The starting design is a 69-residue minibinder that lays two helices against a carrier domain-containing protein from Alphaproteobacteria.

Target sequence: MSDIDKGLLEIIKGHAIGLTGEPTRETPIADLGIDSFSIVEIIYEVEEKLGVEVPFNANENPLGNMKTVGDLIDAVKKLAGKE

Starting binder: SMLGTLRARHSPIRRAMARVADTYRGLRRSGRLTRRSGDRELGKFISLLFQYKAVRRAERAVEAALAQQ

Predicted structure:
């Protein structure tokens, strides 16, 4: 697991509500209690901590049909232009 | 300096974002969060985020220009 992945997990854990234990890539997003507001906060924190710009359209949910924390991590990295 | 001015603008925007987040969480915690109030606070937060990103973009451009000197 990369340092970027670890950083993203820490950010996500900070926004989770009622999560018992550490989130993993397999953790369902539904278990986190994260809403649309928290997703936008996560985007902000990713930009701050990783020094990247995440393009974001206010009229779209940039993190759409994700089911797990791993899907969320991968979507954020793709939006930030990580290779 | 221009960099100093741009960097000084970070703190007020981040503080405003934090206040909006606190308002949202307070509404949720008290059971008063509605679709309308949730959308209102989300809209405020996104607007502030765009302002923050604009300042960061300008700051990076100035830093790049200074690096060329």

No binder here has been made or tested; all structures and binding effects are computed.

The binder's first helix covers target Phe37 and Tyr44 and pairs arginines with target Asp35 and Glu41. Its second helix packs against target Phe37, Val40, Tyr44 and Phe56, then reaches an acidic patch formed by target Glu47, Glu48 and Glu53. Each candidate mutates the template, meaning the best binder so far.

## Candidate 1: R14W/Y24E

Swap in R14W/Y24E and the binder ends up far weaker in the prediction, with no reliable pose. Binder Arg14 only grazes the target, but Tyr24 hydrogen-bonds to target Asp35 and rests on target Phe37. A glutamate there probably repels the aspartate.

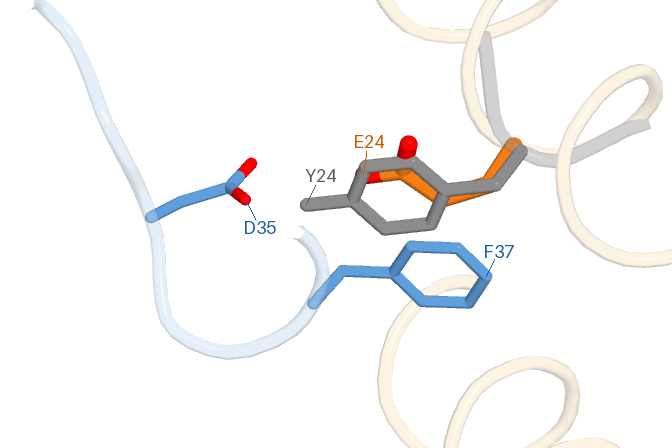
Y24E overlaid near target Asp35 and Phe37, with the old side chain gray, the new orange and target residues blue. The close-ups each come from a single predicted structure, whose polar contacts are dashed; the text goes by what most predictions agree on, which may be fewer bonds.

## Candidate 2: Y24F/R28M

Given Y24F/R28M, the binder will likely bind much worse. Its placement becomes uncertain. Phenylalanine lacks the hydroxyl of Tyr24 and methionine lacks the charge of Arg28, so target Asp35 presumably loses both a hydrogen bond and a salt bridge.

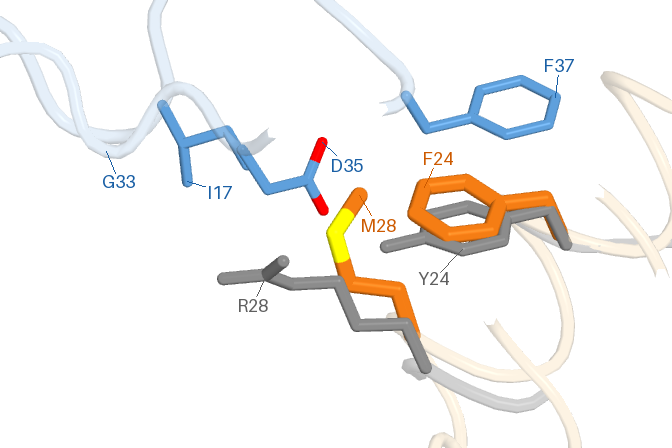
Y24F/R28M overlaid near target Gly33, Asp35 and Phe37.

## Candidate 3: I46Y/R60Q

Swapping in I46Y/R60Q is predicted to leave a weaker binder, without a clear pose. Binder Ile46 fits against target Val40 and Phe56, where tyrosine may be too bulky. Glutamine also cannot keep Arg60's salt bridge to target Glu53.

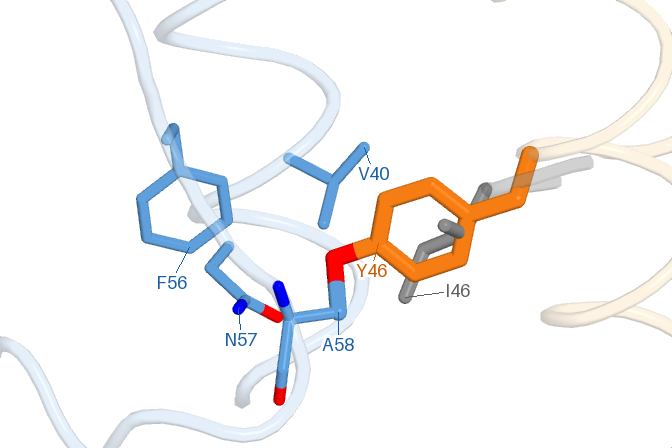
I46Y beside target Val40 and Phe56.

## Candidate 4: V20I/E41D

Incorporating V20I/E41D is expected to reduce affinity. Binder Val20 sits against target Phe37, which the binder's own Glu41 merely brushes. Isoleucine might crowd that ring, but without a dependable pose the cause remains unclear.

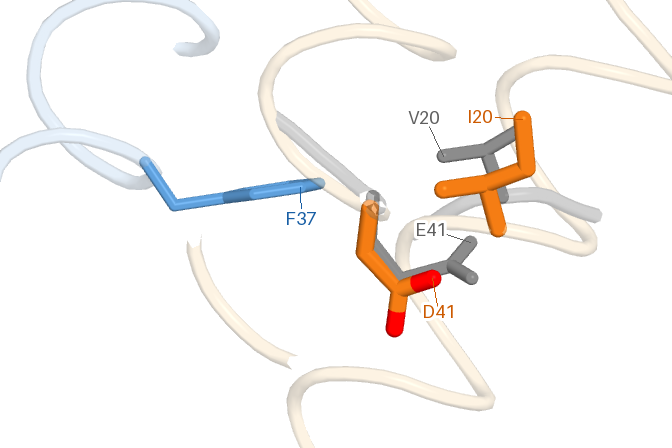
V20I/E41D around target Phe37.

## Candidate 5: F50L/K53Q

After F50L/K53Q, the modelled binder holds on more tightly than the template. Binder Phe50 lies against target Phe56 and Ala58, whereas the smaller leucine only skims Phe56. Gln53 replaces lysine's salt bridge to target Glu47 with a hydrogen bond and keeps the bond to the backbone of target Val54.

Elsewhere, binder Arg60 gains a salt bridge to target Glu47, while binder Tyr52 loses its hydrogen bond to target Glu48. A neutral amide apparently suffices at position 53, though either mutation could supply the gain. Both carry forward in the new template.

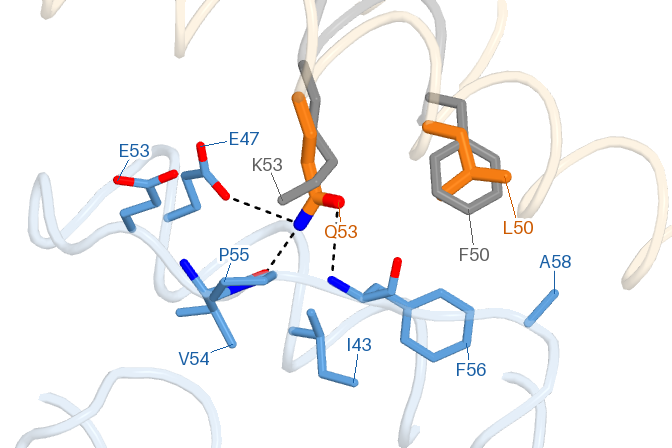
F50L/K53Q beside target Glu47, Val54, Phe56 and Ala58.

## Candidate 6: I46M/Q53D

The I46M/Q53D mutations severely compromise predicted affinity, leaving no convincing pose. Aspartate cannot donate Gln53's hydrogen bonds and probably repels target Glu47. Flexible methionine may also fit target Val40 and Phe56 less snugly than isoleucine.

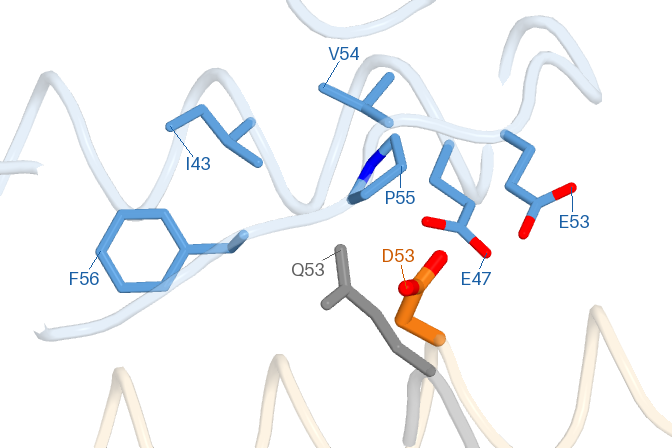
Q53D overlaid near target Glu47, Glu53 and Val54.

## Candidate 7: F45H/R57A

Swap in F45H/R57A and the binder ends up weaker in the model. Binder Phe45 spans target Phe37, Val40, Glu41 and Tyr44; the smaller, more polar histidine retains only Phe37 and Val40. Alanine removes Arg57's salt bridge to target Glu53.

The pose shifts: binder Arg25 takes over from Tyr24 at target Asp35, and binder Val20 leaves target Phe37. Mutations on one helix can thus disturb the other.

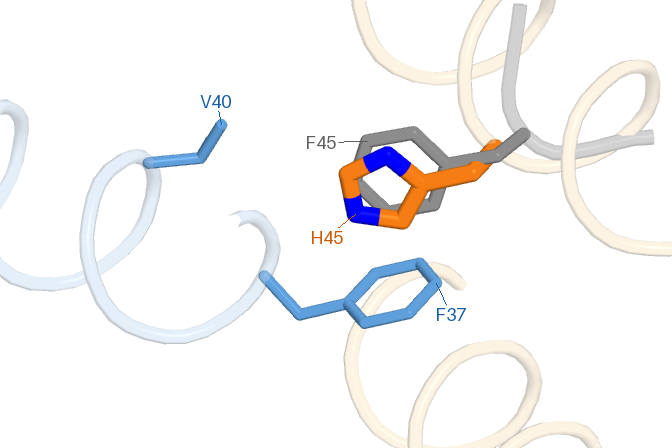
F45H beside target Phe37 and Val40, with the template overlaid on the candidate's pose.

## Candidate 8: R28I/R56S

Given R28I/R56S, the binder will likely bind far worse, and it cannot be placed reliably. Binder Arg28 bonds to target Asp35 and the backbone of target Gly33, which isoleucine's side chain cannot do. Since binder Arg56 hardly reaches target Glu47, R28I is the likelier cause.

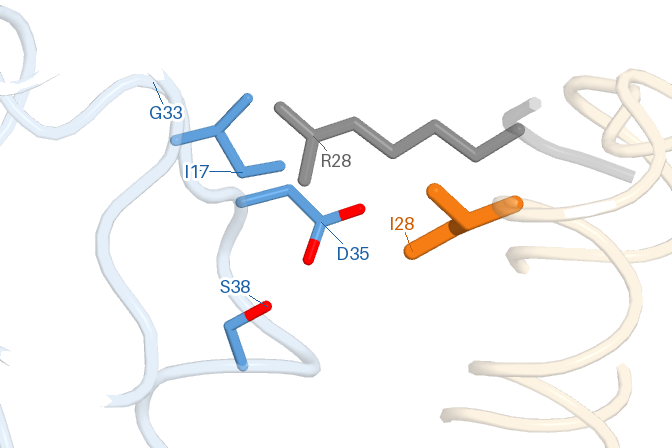
R28I near target Gly33 and Asp35.

## Candidate 9: L50E/Q53R

Swapping in L50E/Q53R is expected to leave a weaker binder. Binder Arg53 forms salt bridges with target Glu47 and Glu53 and still bonds to target Val54. However, binder Glu50 finds no lasting partner, Ile46 loses target Phe56, and Arg60 loses its bridge to target Glu47. The new salt bridges seemingly fail to repay these losses and the placement of an acid near an acidic surface.

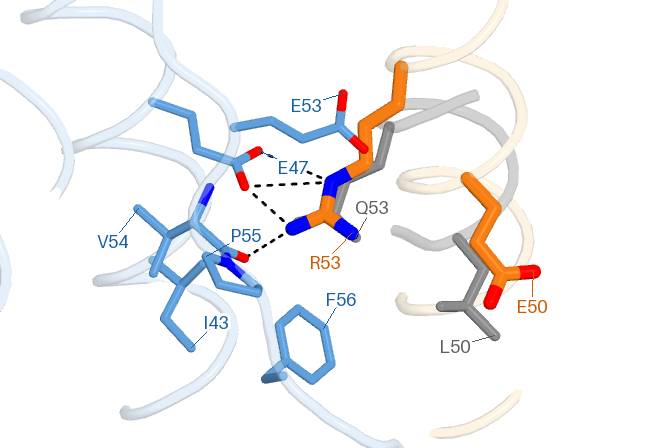
L50E/Q53R beside target Glu47, Glu53 and Phe56.

## Candidate 10: Y24L/Q53R

Incorporating Y24L/Q53R is predicted to reduce affinity sharply, with no trustworthy pose. Leucine cannot replace Tyr24's hydrogen bond to target Asp35. Binder Arg53 is compatible with a defined pose in candidate 9, so suspicion falls mainly on position 24.

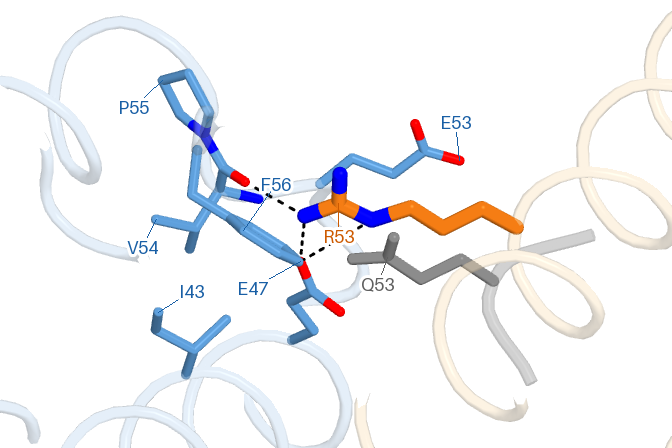
Q53R near target Glu47, Glu53 and Val54.

## Candidate 11: P12T/R60H

After P12T/R60H, the binder is predicted to hold on far more tightly than the template. Neither proline nor threonine at binder position 12 steadily touches the target. Binder His60 gives up arginine's salt bridge to target Glu47 and only grazes target Glu53.

The gains appear elsewhere: binder His10 hydrogen-bonds to target Glu48, and binder Tyr52 bonds to both that glutamate's side chain and its backbone. Proline interrupts helical hydrogen bonding, so removing it may let the first helix settle better, although His60 could also contribute. This candidate becomes the template.

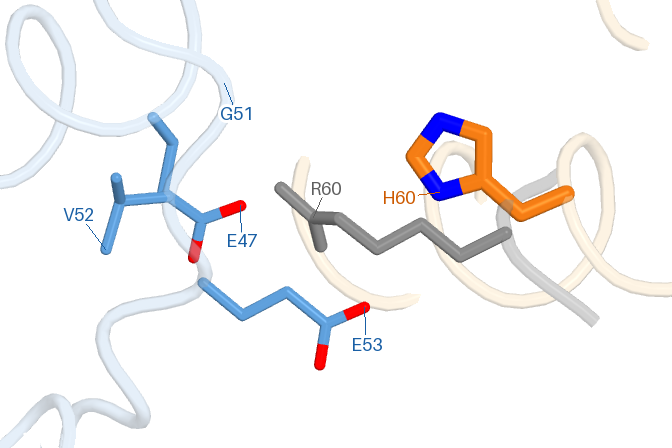
R60H beside target Glu47 and Glu53.

## Candidate 12: M17L/R57N

The M17L/R57N mutations greatly compromise computed affinity, and the pose is unresolved. Short, neutral asparagine cannot reproduce Arg57's salt bridges to target Glu47 and Glu53. Branched leucine may also lie less comfortably than Met17 on target Tyr44.

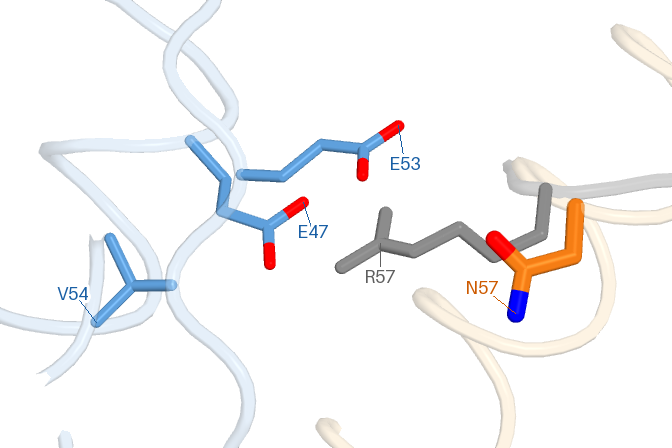
R57N overlaid near target Glu47 and Glu53.

## Candidate 13: R25K/L42P

Swap in R25K/L42P and predicted binding ends up much weaker, with no settled placement. Binder Leu42 covers target Phe37 and Val40; proline probably sacrifices that packing and distorts the second helix. Lysine, the milder change, keeps the charge with which Arg25 engages target Glu41.

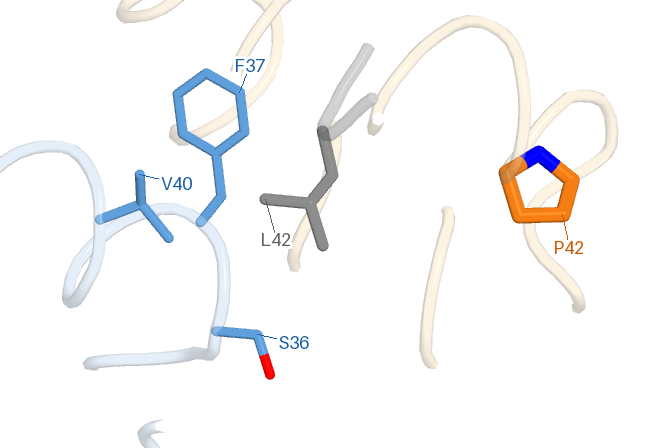
L42P overlaid near target Phe37 and Val40.

## Candidate 14: Y24K/F45L

Given Y24K/F45L, the binder will likely bind about as well as before, so the template stays. Binder Lys24 exchanges tyrosine's hydrogen bond for a salt bridge to target Asp35 while still touching target Phe37. Binder Leu45 keeps target Phe37 and Val40 but no longer reaches Glu41 or Tyr44.

Binder Leu49 gains packing against target Val40 and Ile43, while binder Arg14 and Arg25 lose their salt bridges. The gains and losses appear to cancel.

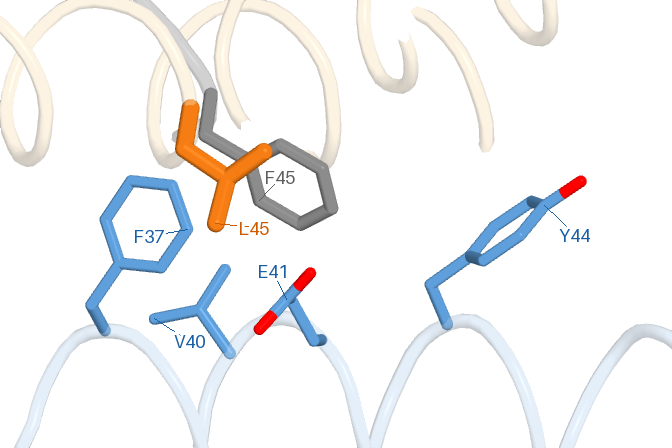
F45L among target Phe37, Val40, Glu41 and Tyr44.

## Candidate 15: Y24D/R28M

Swapping in Y24D/R28M is predicted to leave a far weaker binder with no credible pose. Target Asp35 would face a like charge at binder position 24 and lose its countercharge at 28, echoing the first two candidates.

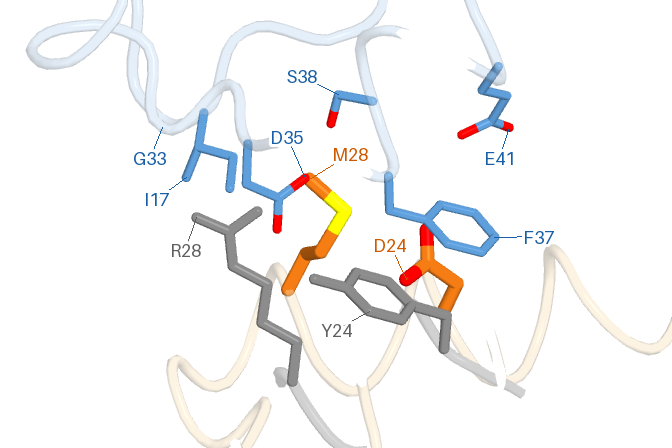
Y24D/R28M overlaid near target Gly33, Asp35 and Phe37.

## Candidate 16: I46L/R57K

Incorporating I46L/R57K is expected to reduce affinity. Binder Leu46 still meets target Val40 and Phe56, but Lys57 makes no persistent contact, and binder Tyr52 stops packing against target Glu48. Charge alone seems insufficient at position 57: arginine's longer reach and forked tip may be needed to span target Glu47 and Glu53.

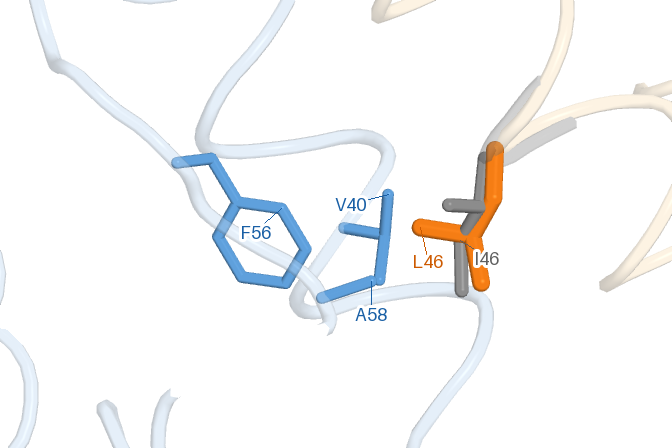
I46L beside target Val40 and Phe56.

## What the target wants

The best design is candidate 11, which carries P12T/F50L/K53Q/R60H and is predicted to bind far better than the start.

Final binder: SMLGTLRARHSTIRRAMARVADTYRGLRRSGRLTRRSGDRELGKFISLLLQYQAVRRAEHAVEAALAQQ

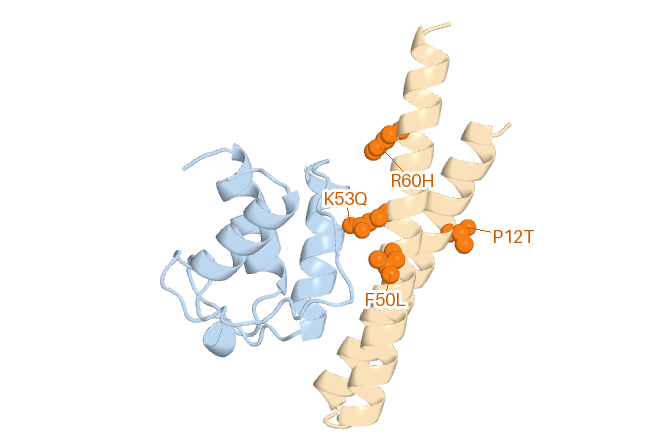
The final complex, with the target pale blue, the binder pale orange and side chains changed from the start as orange spheres.

The predictions favor a hydrophobic center, with binder Met17, Val20, Ala21, Leu42, Phe45, Ile46 and Leu49 covering target Phe37, Val40, Tyr44 and Phe56. On one flank, they favor binder Arg28 and a hydrogen-bond donor at 24, tyrosine or possibly lysine, facing target Asp35, with binder Arg25 facing target Glu41. On the other, they favor binder Gln53 for target Glu47 and the Val54 backbone, binder Arg57 for target Glu47 and Glu53, and binder His10, Arg14 and Tyr52 around target Glu48.

Because the mutations come in pairs, individual preferences remain inferences. The predictions argue against acids at binder positions 24, 50 and 53, nonpolar residues at 24 and 28, added bulk at 20 and 46, replacing Arg57, and proline within either helix.